The target was the anti-CBASS protein Acb1 from Yersinia phage phiR1-RT.

Target sequence: MLTFDEAAEGLYVAAKYSELTLDAIEMLQRELKVPNPVPREKIHSTICYSRVMVPYSVASGSFEVATSGHLEVWNHGSSPLLVLVLDSDYLRCRHQYARAIGATHDFQDYTPHITLSYNVGVLKYPKEKYPIRVVLDREYKEPLKLDWADDLK

Starting minibinder: PPYRARGPDGERPFDEADALVAYAGERPGVIVLVQPSPRDPHVIHDAAIRRDGDRFRVKIRSSSGDPDSTTRTLRTLSADELEALLEELAR

Computed backbone of the complex, before any changes:
């Protein structure tokens, strides 16, 4: 349940992937002729978008994140997103770690995914399970600035 | 309730957009959080609403929980237009 937050900073944590994984994602974007594809350097998966800061310890290592997923379109309005939803125990466990140490989550469920486009428009895409090997390169964290009051000025 | 609003006098929930617009019309500024809906459970919206005479200046932020997914728009809206916007965001 969303509530207002008095804290100045939250926490953002994301997974960044191996070069071979990024090659596979770019191939998928190319094969589907994805409009407005997310550039290689911005490919990632959110682990945690928290409105409070917590002492999350990032992991490193070549961990297998997923071996399959499926495509979905989110936000059917003027900026529909094309995402690859991942069948990932790794990301779900990392998200639960963040929650266990006090991180917040804005949504009812956590859906691990890679965004392929932030504005896909209308695209025909396969609905079935998509085999893809997704391998971690590193986790990445940064403070998340949440100064909504300044936006009211 | 689909809306939570914070004004100078505190935070309160709203079930209906017209009541929220009336609330915002009595105050210089209100921040609104729109709960994710079943139709778009992966998108969240918030809005900063300032009264501007008989209209409202509205800064809308939409996000899928990812800083790169965040979009911002600024609109000047009548009360009826603001009500329609809030209903659309909660749909």
């Amino acid at each position: 349940m969303l509530t207002f937050d008095e804290a100045a900073e939250g926490l953002y944590v994301a997974a960044k992937y191996s070069e071979l994984t990024l090659d596979a994602i770019e191939m998928l974007q190319r094969e589907l002729k994805v409009p407005n594809p997310v550039p290689r350097e911005k490919i990632h998966s959110t682990i945690c978008y928290s409105r409070v800061m917590v002492p999350y310890s990032v992991a490193s290592g070549s961990f297998e994140v997923a071996t399959s997923g499926h495509l979905e379109v989110w936000n059917h309005g003027s900026s529909p997103l094309l995402v690859l939803v991942l069948d990932s125990d790794y990301l779900r466990c990392r998200h639960q770690y963040a929650r266990a140490i006090g991180a917040t989550h804005d949504f009812q469920d956590y859906t691990p995914h890679i965004t392929l486009s932030y504005n896909v428009g209308v695209l025909k895409y396969p609905k079935e399970k998509y085999p893809i090997r997704v391998v971690l390169d590193r986790e990445y964290k940064e403070p998340l600035k949440l100064d909504w009051a300044d936006d009211l000025k | 309730p689909p809306y939570r609003a914070r004004g100078p006098d505190g935070e309160r929930p709203f079930d209906e957009a017209d009541a929220l617009v009336a609330y915002a019309g009595e105050r210089p500024g209100v921040i609104v959080l729109v709960q994710p809906s079943p139709r778009d459970p992966h998108v969240i919206h918030d809005a900063a609403i300032r009264r501007d005479g008989d209209r409202f200046r509205v800064k809308i932020r939409s996000s899928s929980g990812d800083p790169d997914s965040t979009t911002r728009t600024l609109r000047t809206l009548s009360a009826d237009e603001l009500e329609a916007l809030l209903e659309e965001l909660a749909r």

All structures and binding effects described here were computed from modelled interfaces rather than measured.

Relative to the starting design, which served as the baseline, the binder loop mutation Gln35Asp was predicted to leave complex formation about unchanged. Glutamine had rested against target Met1 and Leu2 and hydrogen-bonded to the Leu2 backbone. The shorter aspartate made no lasting contact and the binder shifted, suggesting that this hold on the target's N-terminus was dispensable. The baseline stayed.

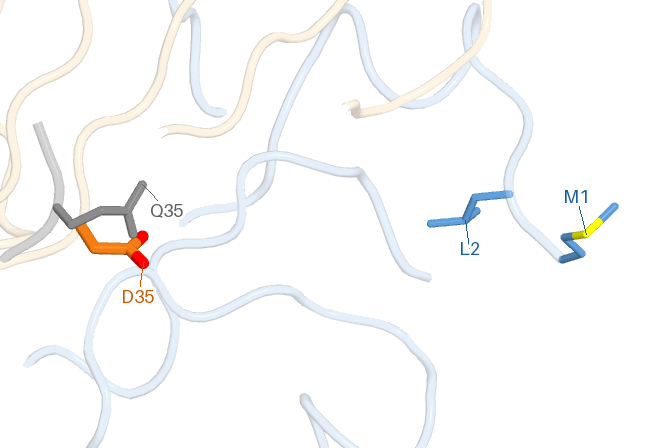
Gln35Asp beside target Met1 and Leu2, with the old side chain in gray, the new one in orange and target residues in blue. These views use one predicted model apiece and draw its polar contacts as dashes; a bond that most other predictions lack is treated as absent in the text.

In predicted binding, the combination of Arg4Ile, Glu11Asn and Gln35Phe was on par with the baseline and was not kept. In the binder's first two strands, position 4 lost its faint contact with the target's N-terminal residues, and position 11 lost target Phe4. Binder Phe35 only grazed target Asp106. The binder repositioned, and new contacts elsewhere may have offset the losses.

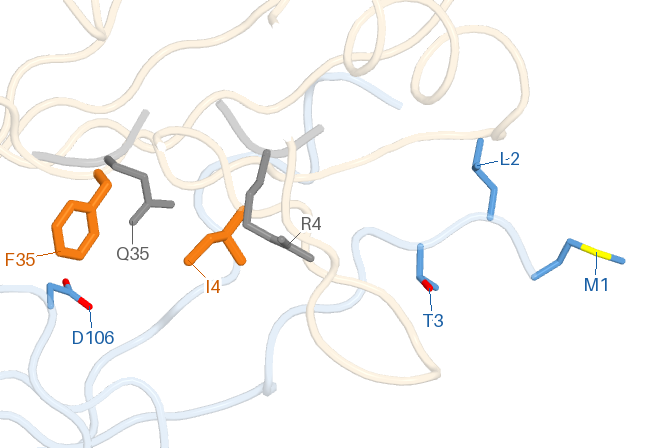
Arg4Ile and Gln35Phe with target Met1, Leu2, Thr3 and Asp106.

According to the prediction, Gln35Thr made the binder no better or worse at holding the target. Threonine also gave up the contacts with target Met1 and Leu2, again implying that they contributed little. Glutamine remained in the baseline.

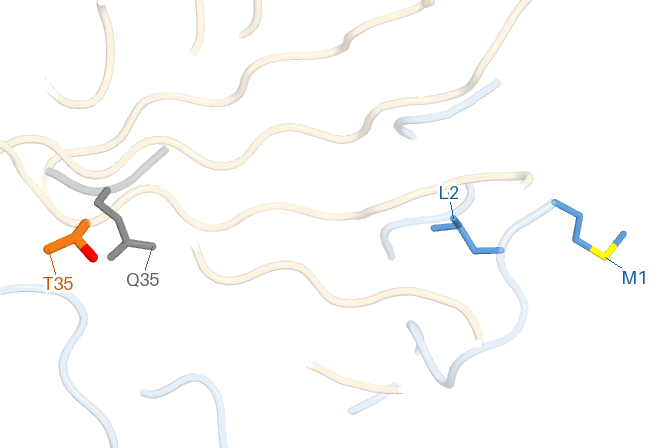
Gln35Thr with target Met1 and Leu2.

The paired loop mutations His42Tyr and Gly65His were predicted to disfavor complex formation and were dropped. Binder His42 had lain against target Trp74 and Thr111, while Gly65 had skimmed target Tyr12, Thr46, Tyr49 and Phe107. A histidine may not have fitted where glycine sat, but the variant could not be placed reliably, and neither mutation could be blamed alone.

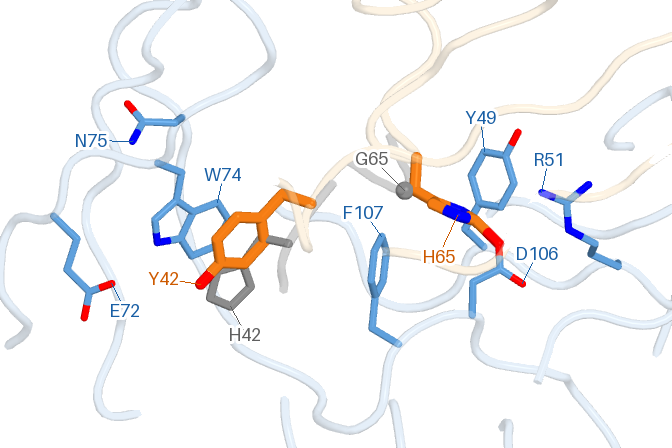
Gly65His and His42Tyr amid target residues including Tyr49, Trp74 and Phe107.

Together, Gln35Pro, His42Trp and Arg61Met left the binder level with the baseline in modelled binding, so none was retained. Pro35 lost the target's N-terminus, and Trp42 kept target Trp74 but not Thr111. In the fifth strand, Met61 preserved the contact with target Trp148 and added Leu146, plausible partners for a nonpolar side chain. The binder shifted without evident benefit.

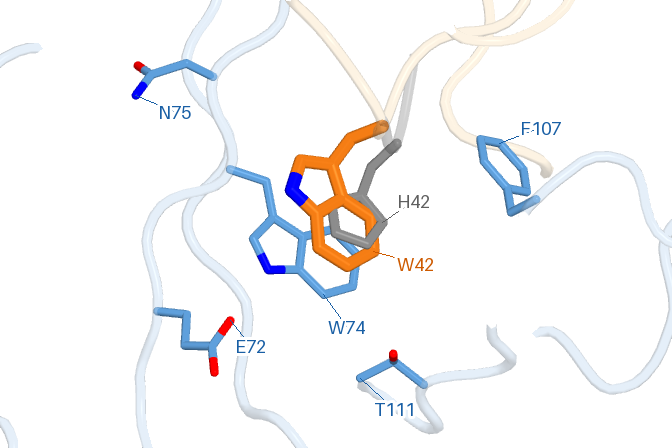
His42Trp with target Glu72, Trp74, Asn75, Phe107 and Thr111.

Glu11Pro with Asp68Glu made the binder slightly worse at holding the target in the prediction, and the baseline stood. Loop residue Glu68 stayed against target Tyr118 and formed a salt bridge with target Lys42, whereas Pro11 lost target Phe4. Proline lacks a backbone amide hydrogen and may have disturbed the second strand, although its effect was not isolated.

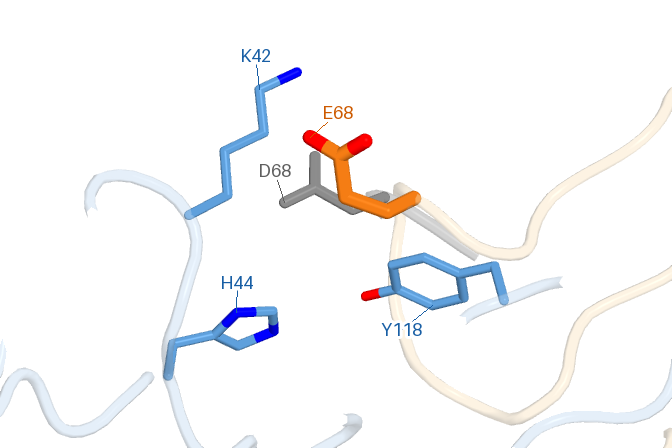
Asp68Glu with target Lys42, His44 and Tyr118.

Ile31Glu, in the binder's third strand, was computed to leave complex formation largely unaffected and was not adopted. Glutamate still touched target Phe4 and Leu152 but no longer Trp148. That a charge was tolerated beside these hydrophobic residues suggested a partly exposed position.

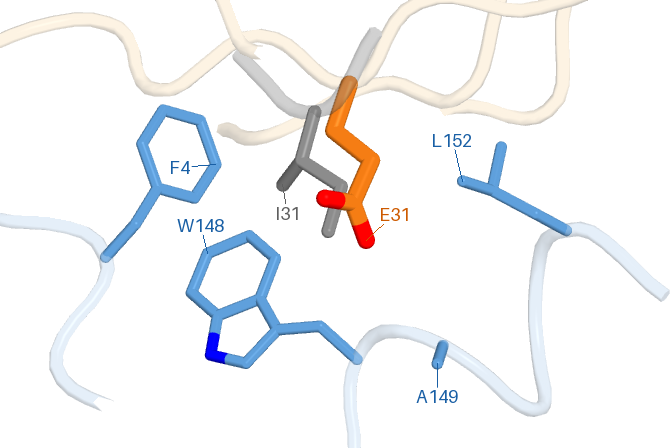
Ile31Glu with target Phe4, Trp148, Ala149 and Leu152.

For binding the target, His42Asn was expected to match the baseline, which was retained. Asparagine kept the contact with target Trp74 and lost Thr111, as tryptophan had. An aromatic ring therefore seemed unnecessary at this loop position.

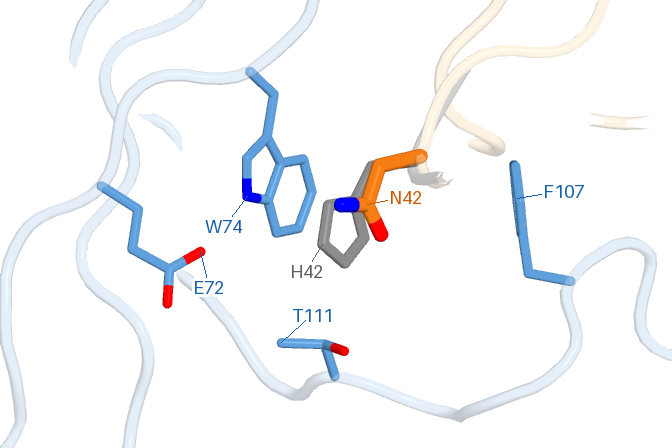
His42Asn with target Glu72, Trp74, Phe107 and Thr111.

According to the prediction, Thr71Ile in the sixth strand made the binder slightly better at holding the target. Threonine had had no stable partner, whereas isoleucine settled against target His76, and binder Val43 moved from target Asn75 to the same histidine. The larger nonpolar side chain probably covered the ring better. This variant became the baseline.

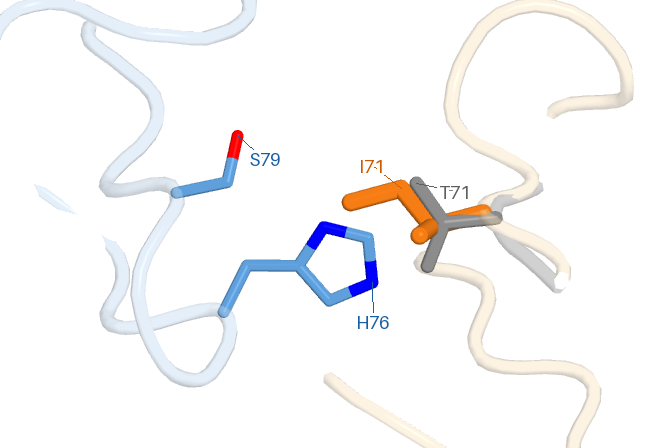
Thr71Ile with target His76 and Ser79.

Against that baseline, Pro36Tyr was predicted to disfavor complex formation strongly and was discarded. The loop proline had sat against target Phe107, and with tyrosine no dependable arrangement of the complex emerged. Proline's compact, rigid ring may have both shaped the loop and fitted the phenylalanine in a way that bulky tyrosine could not.

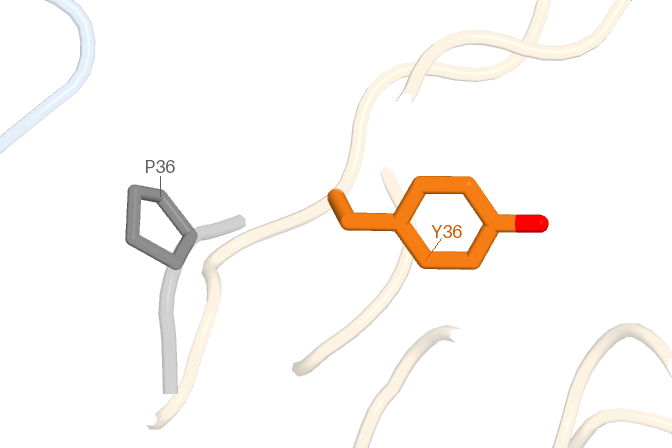
Pro36Tyr, with the previous binder superimposed on the new pose.

In computed binding, Ile44Val with Ile71Ser was inferior to the baseline and was set aside. Val44, in the fourth strand, kept target Asp106 and Phe107 and added Leu2, but Ser71 lost target His76. Removing the nonpolar contact at position 71 was a plausible cause, though binder Pro36 also parted from target Phe107.

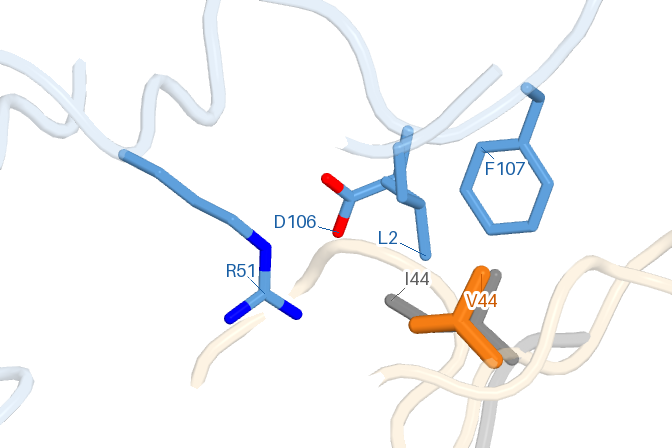
Ile44Val with target Leu2, Arg51, Asp106 and Phe107.

Leu74Arg, in the sixth strand, was predicted to make the binder better at holding the target. Neither side chain touched the target consistently, so direct contacts did not explain the gain. Elsewhere, binder Asp68 acquired a salt bridge with target Lys42. Arg74 joined Ile71 in the baseline.

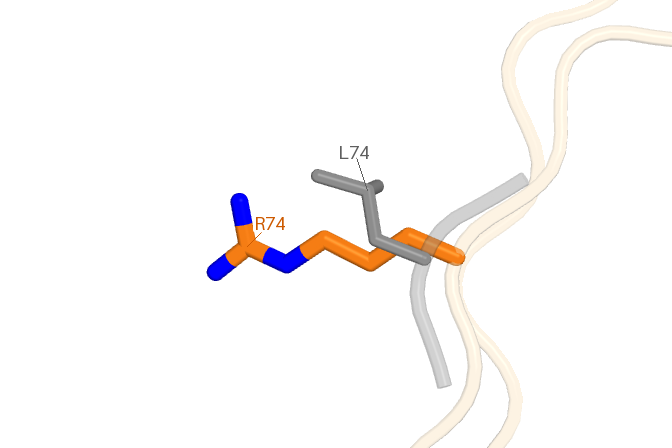
Leu74Arg, with no target residue near enough to be drawn.

Relative to this baseline, Gly7Ser, Ile44Val and Thr70Glu together favored complex formation in the model, and all were carried forward. In the binder's loops, Ser7 just brushed target Phe4 and Glu70 had no regular partner, while strand residue Val44 kept target Asp106 and Phe107 but lost Leu2. The benefit may have been indirect: binder Arg74 now formed a salt bridge with target Asp151, and binder Lys59 hydrogen-bonded to the backbone of target Trp148. Val44 had appeared in both a losing and a winning variant, so its own effect remained unclear.

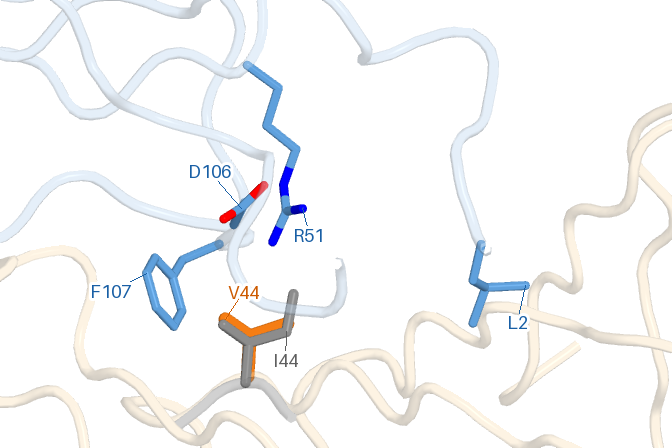
Ile44Val shown alongside target Leu2, Arg51, Asp106 and Phe107.

Combining Pro36Tyr, Val43Tyr and Ser63Thr made the binder inferior in expected binding, and the baseline stayed. Loop residue Tyr43 reached beyond target His76 to Asn75 and Leu81 and hydrogen-bonded to the Ser79 backbone, while position 63 in the fifth strand remained marginal. However, Tyr36 lost target Phe107, and binder Ile71 lost target His76. Given its result alone, Pro36Tyr was the likeliest liability.

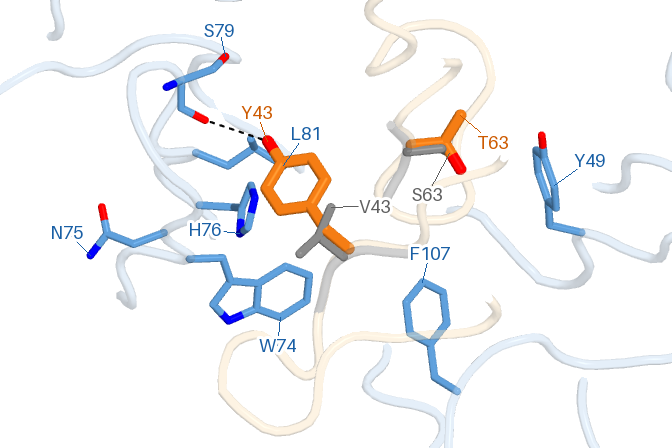
Val43Tyr and Ser63Thr with target residues including Tyr49, Asn75, His76, Ser79 and Leu81.

Ser64Thr with Arg72Phe improved the binder's predicted hold on the target, and both were kept. Loop residue Ser64 had only skirted target His76, Leu81 and Phe107, whereas threonine, with its extra methyl group, packed against His76 and Leu81. In the sixth strand, Phe72 met target Trp148 as arginine had, perhaps suiting the indole better. Binder Arg61 and Glu70 also gained hydrogen bonds to target Tyr49. Neither mutation was tested separately.

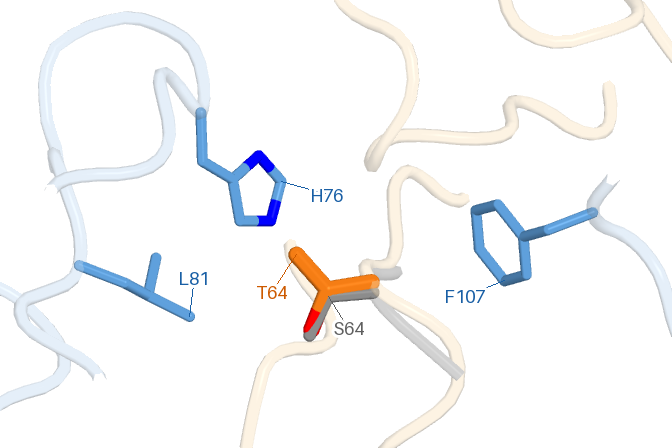
Ser64Thr with target His76, Leu81 and Phe107.

This variant was the best overall, with a confidently modelled interface and far better predicted binding than the start. It carried Gly7Ser, Ile44Val, Ser64Thr, Thr70Glu, Thr71Ile, Arg72Phe and Leu74Arg.

Final sequence: PPYRARSPDGERPFDEADALVAYAGERPGVIVLVQPSPRDPHVVHDAAIRRDGDRFRVKIRSSTGDPDSEIFTRRTLSADELEALLEELAR

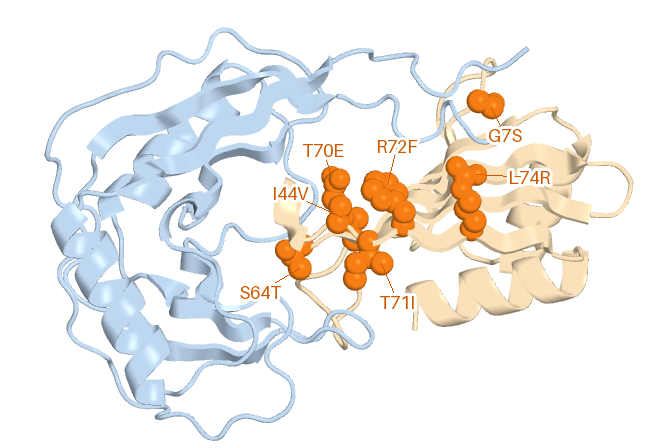
The whole final complex, with the target in pale blue, the binder in pale orange and side chains that differ from the start as orange spheres.

Overall, the predictions favored a binder that covered the target's aromatic residues with nonpolar surface: Pro36 and a branched aliphatic residue at 44 against target Phe107; Val43, Thr64 and Ile71 around target His76; and Ala48 and Phe72 against target Trp148. Polar partners completed the interface. Binder Asp66 hydrogen-bonded to target His44 and Tyr118, binder Asp68 paired with target Lys42, binder Arg61 and Glu70 bonded to target Tyr49, and the binder's basic Lys59 and Arg74 met target Asp151. Several of these positions were never varied, so their roles rested on modelled contacts alone.

The predictions were largely indifferent to the substitutions at binder positions 31 and 35. They argued most clearly against tyrosine at 36 and, less certainly because the mutations came in pairs, against serine at 71, proline at 11, and tyrosine at 42 combined with histidine at 65.